The binder covered a patch of a gammaproteobacterial UspA family nucleotide-binding universal stress protein, where the end of a strand met short helices and loops and oily side chains mixed with polar ones. The binder was a helical miniprotein of 87 residues.

Target: MSDTPQKLLVAVDGSKGSGEAVSLACGLAKRLGVPVELVFVFQTASEALIGLPGGGISREDRKFFVPGAIEKLEEEASEAVFRAARKAVGDADVTIEEKTIFGLPADMLLNHADEVPGAMIVMGRRGHSNVTELFLGSVSQRVIHKAKCPVLLAP

Starting binder: QLSPILIFFAQFAANKEIGKKILEIFKKILKRRIKKEGGKSKELYELLEDLEELEDDENLEKFKNKTPAEAIEIIKKILEEKKKKNQ

Predicted starting complex, target first:
């Protein structure tokens, strides 16, 4: 059990809501004297393909997702997401790290947090807004339910 | 209601460059699957047409700075308007 966070993991997706989470995390990390790691989870396309007419993922479909093609798309997505997040960081006097991971957002964020000693997860809250983000709402709920580390929800 | 491909796209549509590349990849996959099935699936053709509609620069711009939930609603509106024009 960690009494004090040693690193803040901020889930980012390029939205304004994740930017507010970044700002909150930077303020807290400065007071704690700890680094912030911005975490983008690039959700894989394989689950999207399972629902297509004709059944599962064909051998030929998988060829469009060979590492080179997906990595280039991931690199472009990550650059855009982190660029938006850096605007929220601004000139904060805090060590910032950036990391992209692949898979289902909640599960991969949780797995990553389990591997980071003293992690605290920071993410946006969507609970009472009628403009609820579908994936971020379910992601937040699953993270809160399953996390073994502290979780901070930014309003 | 929406195809999982469109839900996946909505997750990243806030960035125009990323969204466009995702649509291009799925269009290639749909075209190949249509060819392999001999053009039998009306659903695959309809999906391909939907992706082509979303690729329009004017439509891609609508997703800028939108959350995934907001993007899903924009996709629904675009596709509903497409159906009305095609009547």
């Amino acid at each position: 059990m960690s009494d004090t966070p040693q690193k803040l993991l901020v889930a980012v997706d390029g939205s304004k809501g994740s930017g507010e989470a970044v700002s909150l995390a930077c303020g807290l990390a400065k007071r704690l004297g700890v680094p912030v790691e911005l975490v983008f989870v690039f959700q894989t396309a394989s689950e999207a393909l399972i629902g297509l007419p004709g059944g599962g993922i064909s051998r030929e479909d998988r060829k469009f997702f060979v590492p080179g093609a997906i990595e280039k798309l991931e690199e472009e997505a990550s650059e855009a997401v982190f660029r938006a997040a850096r605007k929220a960081v601004g000139d904060a006097d805090v060590t910032i790290e950036e990391k992209t991971i692949f898979g289902l957002p909640a599960d991969m964020l949780l797995n990553h947090a389990d591997e980071v000693p003293g992690a605290m997860i920071v993410m946006g809250r969507r609970g009472h807004s009628n403009v609820t983000e579908l994936f971020l709402g379910s992601v937040s709920q699953r993270v809160i339910h399953k996390a073994k580390c502290p979780v901070l929800l930014a309003p | 209601q929406l195809s999982p491909i469109l839900i996946f796209f909505a997750q990243f549509a806030a960035n125009k460059e990323i969204g466009k590349k995702i649509l291009e990849i799925f269009k290639k996959i749909l075209k190949r699957r249509i060819k392999k099935e001999g053009g039998k699936s009306k659903e695959l053709y309809e999906l391909l047409e939907d992706l082509e509609e979303l690729e329009d620069d004017e439509n891609l711009e609508k997703f800028k700075n939108k959350t995934p939930a907001e993007a899903i609603e924009i996709i629904k509106k675009i596709l509903e308007e497409k159906k009305k024009k095609n009547q």

Nothing here was measured: the structures were computed, and each substitution's effect was inferred from how a prediction rated the interface.

The first design carried P68→A, in binder helix 5, and its predicted outcome against the starting binder was a wash. Proline had only grazed target D13 and E133, and alanine made no lasting contact, so there was apparently little to lose. The start remained the running best.

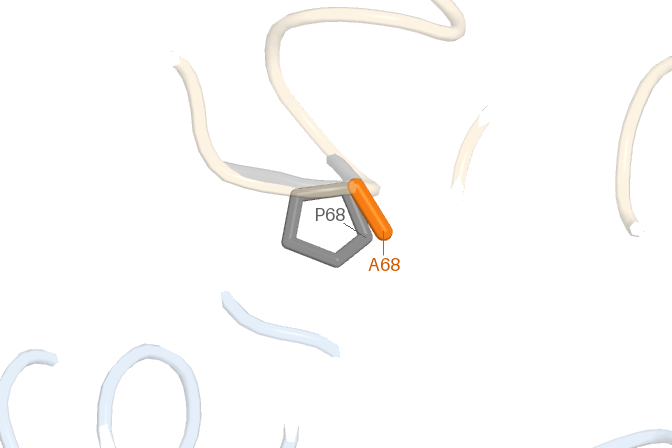
P68→A with the old binder overlaid on the new pose and no target residue near enough to draw; close-ups show old side chains in gray, new ones in orange and target residues in blue. Only one of the repeated predictions is pictured each time, with dashes for its possible hydrogen bonds; the text counts only contacts that most of the models share.

With I25→Y in helix 2, the binder was predicted to match the running best. Isoleucine had rested against target F65, whereas tyrosine leaned on F64, and binder R33 lost its hydrogen bond to the target's P53 backbone. Swapping one aromatic partner for another seemed an even trade, and I25 stayed.

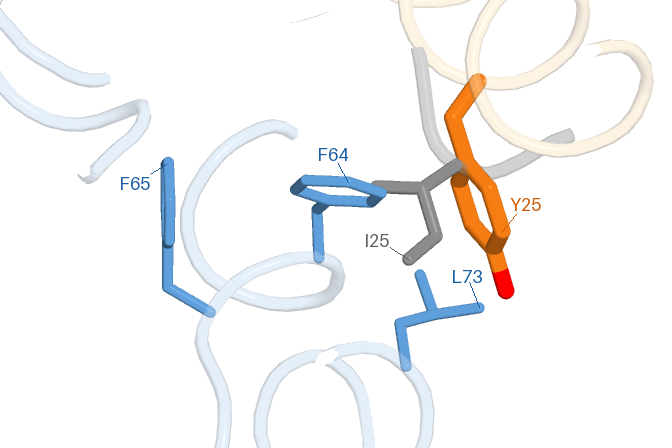
I25→Y beside target F64, F65 and L73.

Under F26→M in helix 2 and E70→W in helix 5, the modelled interface became weaker. F26 had covered target A45 and L49, while E70 had no regular partner. The variant could not be placed reliably, so contacts could not explain the loss or assign it to either substitution. Both were dropped.

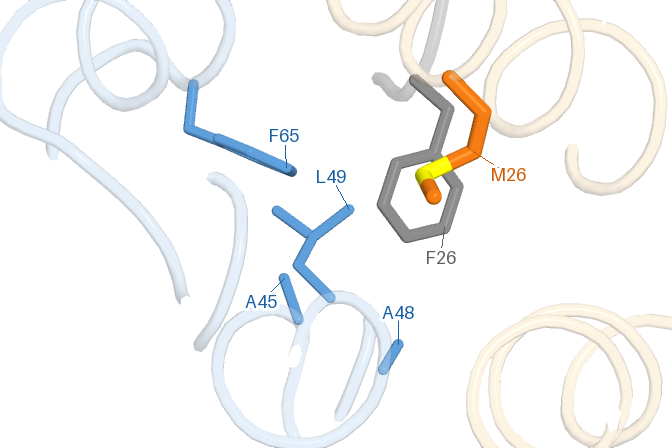
F26→M with target A45, A48, L49 and F65.

Once F26→N was in the sequence, predicted affinity was essentially unchanged. That was surprising, since a small amide is a poor substitute for a ring against target A45 and L49. The pose was uncertain again, however, so the tie was thin evidence that the ring was dispensable. F26 was retained.

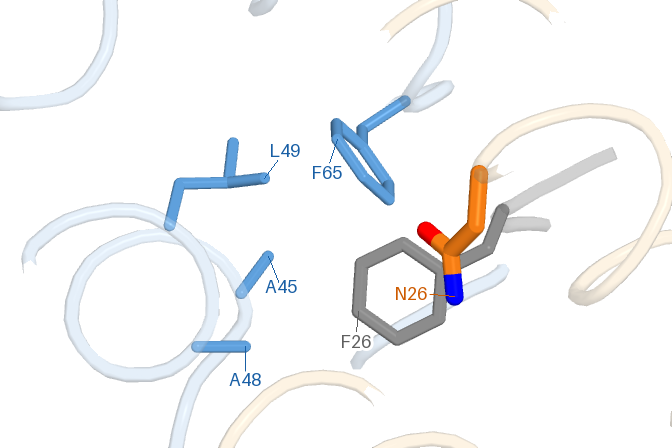
F26→N with target A45, A48, L49 and F65.

Modelled engagement of the target by the variant with I7→S in helix 1 and E43→D in helix 3 held steady. Serine brushed target Q43, where isoleucine had made no consistent contact. The shorter aspartate let go of target P53, but binder E37 moved against it, perhaps compensating. Neither substitution was kept.

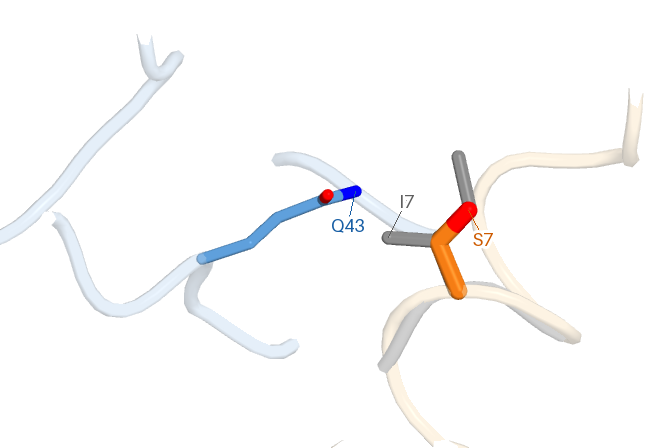
I7→S near target Q43, with the old binder overlaid on the new pose.

Predicted affinity following R33→I, in helix 2, turned out higher. Arginine had touched target L52, hydrogen-bonded to the P53 and G56 backbones and formed a salt bridge with D61. Isoleucine gave up the polar bonds and nestled against L52, P53 and G56.

The pose also shifted: binder K36 bonded to the target's G55 backbone, while binder I29 and L44 left target L49 and P53, respectively. A compact hydrophobe may have suited this oily loop better, since exposed polar bonds must compete with water. This became the running best.

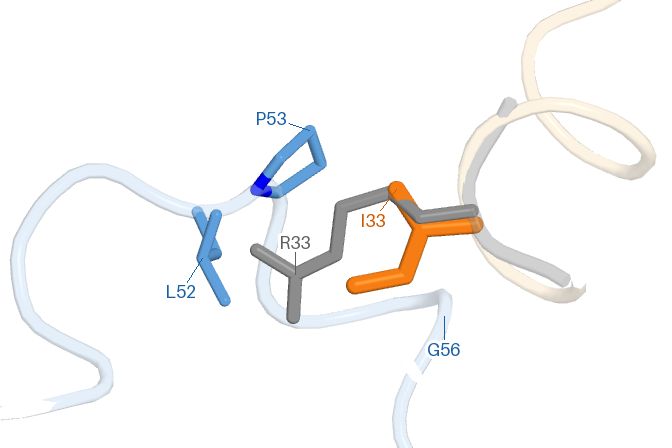
R33→I with target L52, P53 and G56, the old binder overlaid on the new pose.

The predicted outcome for I5→L in helix 1 together with I25→R was a draw. Leucine sat more fully against target A48 and L52 than isoleucine had. Arginine kept the contact with target F64, added F65 and formed a salt bridge with D61. The extra contacts brought no evident benefit, and both isoleucines stayed.

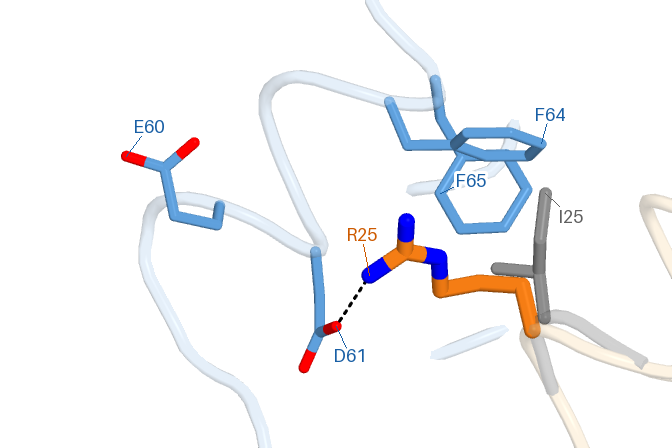
I25→R among target E60, D61, F64 and F65.

With T67→N, in the loop before helix 5, the binder outperformed the running best in the prediction. Like threonine, asparagine touched target G14 and hydrogen-bonded to its backbone, but it also reached A80. Binder A69 gained contact with target G14, while binder I29 lost target D61. A closer fit around G14 may have helped, and N67 was carried forward.

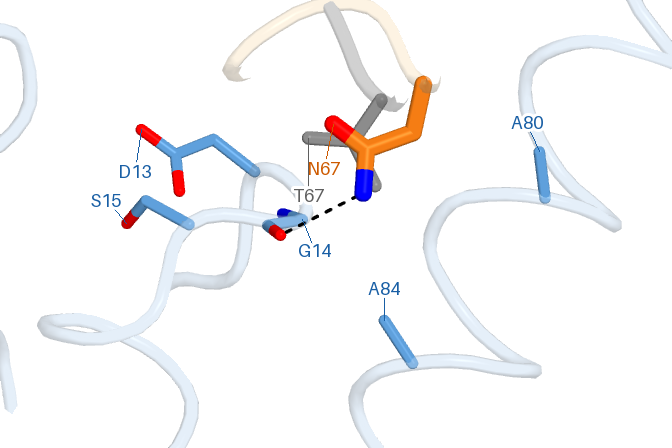
T67→N with target D13, G14, S15, A80 and A84.

Under A69→G, in helix 5, the computed interface grew stronger. Alanine had lain against target D13, G14 and S15, whereas glycine made a main-chain hydrogen bond with D13. Removing the methyl group plausibly let the backbones approach closely enough to pair. Binder K76 also picked up target H128, and G69 joined the running best.

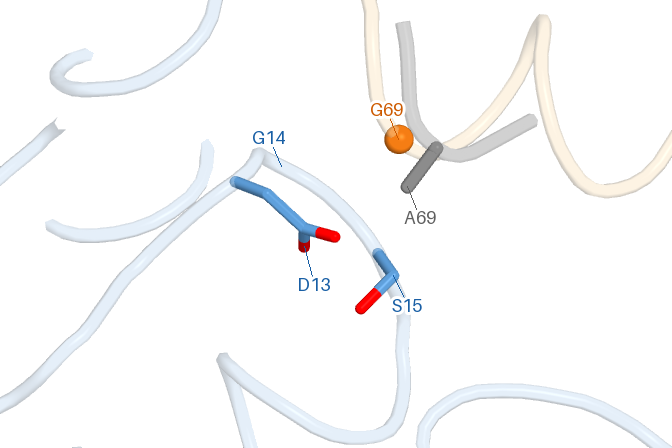
A69→G next to target D13, G14 and S15.

Once I5→V was introduced, expected affinity stayed about level. Isoleucine had contacted target L52, but the shorter valine merely skimmed A48. Binder F26 gained target A48, and binder K28 lost a salt bridge with target D61. Position 5 seemed tolerant of modest size changes, and the running best stood.

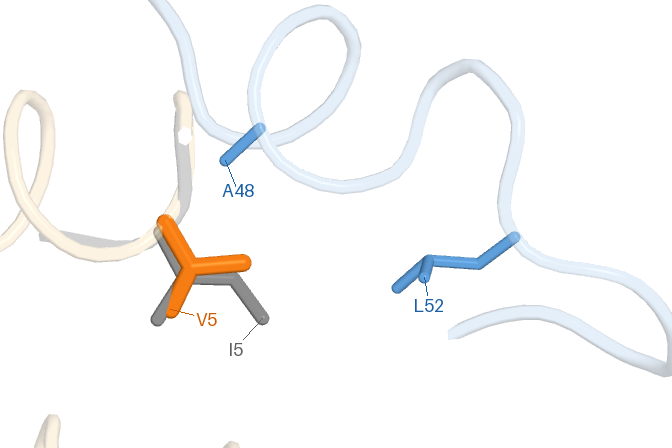
I5→V near target A48 and L52.

Predicted engagement by the F26→Y variant persisted unchanged. The ring still met target L49, now along with A48, and the residue gained a hydrogen bond to the A45 backbone. Binder I5 gained target A48, while binder L30 lost target L52. Burying a hydroxyl means stripping away its water, which may have offset the new bond. F26 remained.

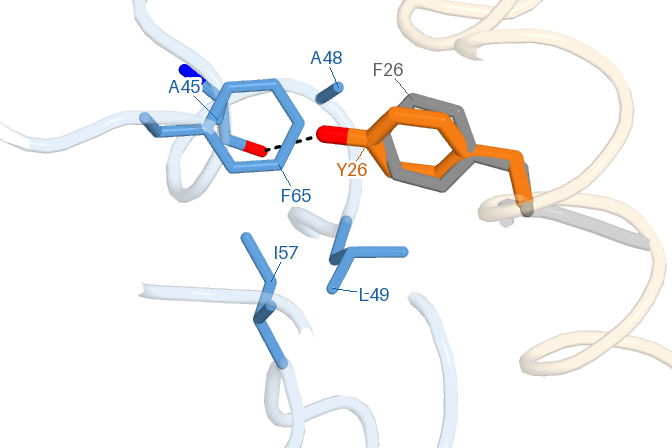
F26→Y among target A45, A48, L49, I57 and F65.

Computed affinity following P4→S, in helix 1, came out much the same. Both residues touched target A48 and bonded to Q43 through their own backbone, which probably made the side chain secondary. Binder I5 and I29 gained target L49 and D61, respectively, as binder I22 and I25 lost target F64 and D61. Proline stayed.

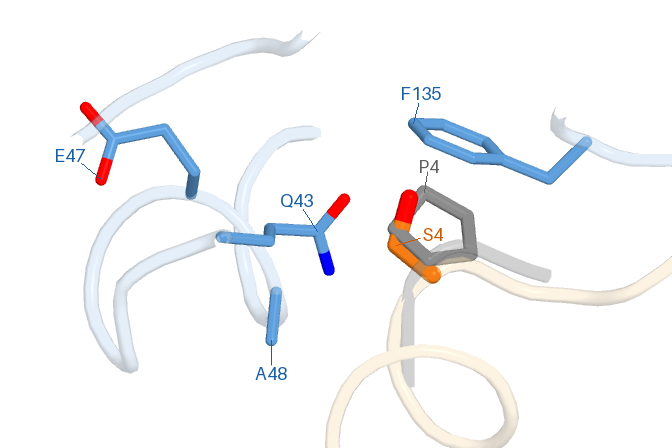
P4→S with target Q43, E47, A48 and F135.

The predicted outcome for I5→V combined with N67→T was a gain. Valine held target L52 as isoleucine had, and threonine preserved asparagine's contacts with G14 and A80. Binder Q1 bonded to target S138 and binder F26 gained target A48, while binder F12 and K76 lost target I70 and H128.

Since I5→V alone had tied, restoring threonine seemed to matter, at least alongside V5 and G69. The nearly identical local contacts did not explain why the earlier preference had reversed. Both substitutions were adopted.

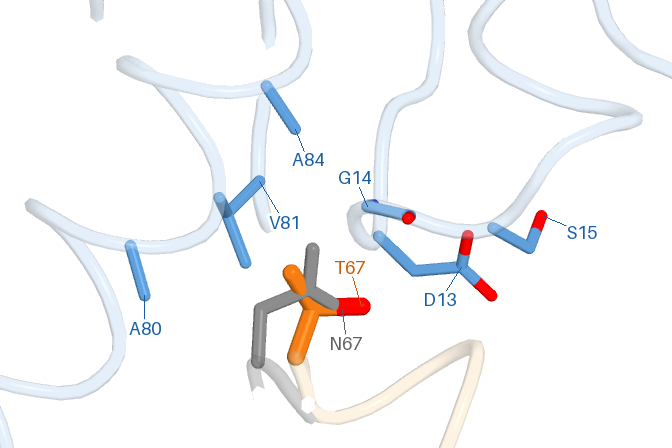
N67→T with target D13, G14, S15, A80, V81 and A84.

With Q11→E in helix 1 and L30→Y in helix 2, the binder was predicted to fall far below the running best. Q11 had lain against target F42 and Q43 and bonded to the Q43 backbone, while L30 had just reached target L52. No trustworthy pose emerged. Glutamate cannot donate a hydrogen bond as glutamine's amide can, and tyrosine might have crowded the interface, but neither explanation was tested alone. Both substitutions were discarded.

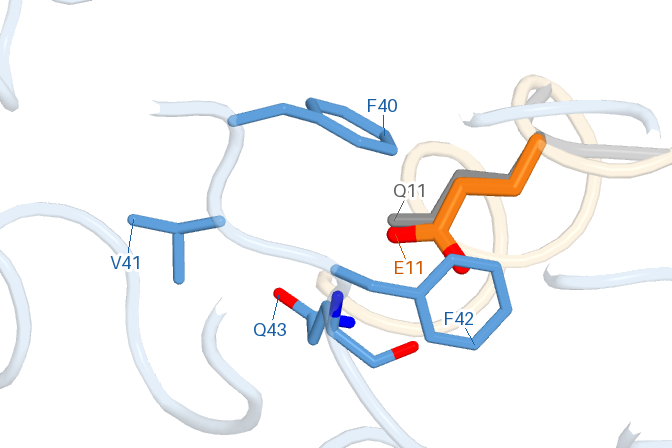
Q11→E with target F40, V41, F42 and Q43, the variant overlaid on the earlier design's pose.

Under F12→L in helix 1 and E70→K, the predicted interface strengthened. Leucine kept phenylalanine's partners, target F42 and L73, and lysine, like glutamate, only grazed target G14 and S15. Binder F8 gained target F42 and lost A48, binder P68 gained target F40, and binder Q1 lost its bond to target S138.

The smaller leucine may have let its neighbors settle, or lysine may have suited the nearby acidic target D13. Their shares could not be separated, and both entered the running best.

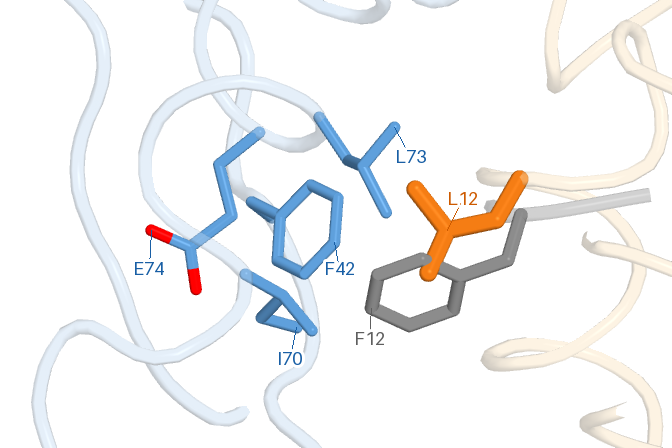
F12→L with target F42, I70, L73 and E74.

Once L12→Q and the helix 3 substitution L47→E were in place, predicted affinity was far lower. Glutamine still touched target F42 and L73, but put a polar amide against oily side chains. Glutamate lost leucine's faint contact with target L52, and binder F8 lost target I70. Either substitution could have been costly, including by disturbing the binder's own packing, and neither was kept.

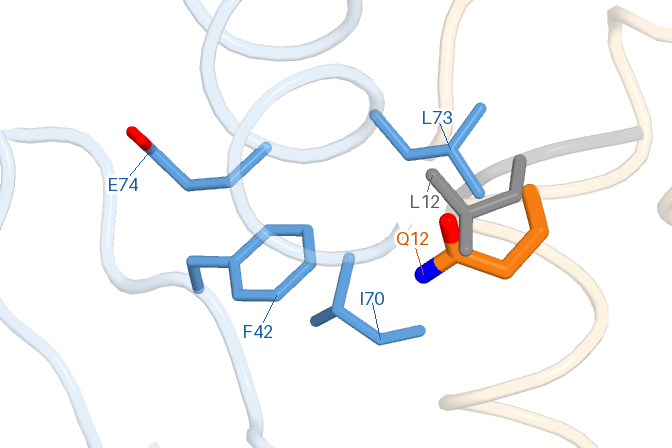
L12→Q with target F42, I70, L73 and E74.

The best design overall was therefore the one that introduced F12→L and E70→K, and it also carried I5→V, R33→I and A69→G. It was predicted to bind far better than the start, with a confidently modelled interface.

Final binder: QLSPVLIFFAQLAANKEIGKKILEIFKKILKRIIKKEGGKSKELYELLEDLEELEDDENLEKFKNKTPGKAIEIIKKILEEKKKKNQ

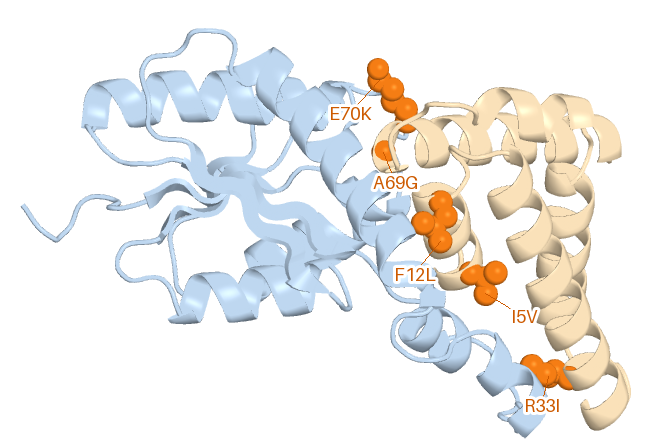
The final complex, with the target in pale blue, the binder in pale orange and side chains that differ from the start as orange spheres.

For this target, the predictions favored hydrophobic cover over the oily patches. Binder F8 and L12 shared target F42 and extended to I70 and L73, while binder V5, I25, F26 and L30 covered target A48, L49, L52, F64 and F65. Against the target's L52–G56 loop, position 33 did better as isoleucine than as arginine.

They also favored small or neutral residues where backbone was exposed. Binder Q11 bonded to target Q43, threonine or asparagine at 67 bonded to target G14 depending on context, and glycine at 69 paired with target D13. Binder R32 supplied a salt bridge to target D61, but extra polar bonds from positions 25 and 26 brought no predicted gain.

The combinations to avoid were Q11→E with L30→Y, L12→Q with L47→E and, less severely, F26→M with E70→W. Although no single substitution could be blamed, the cautious reading was to keep a neutral amide at 11, a hydrophobe at 12 and an aromatic ring at 26.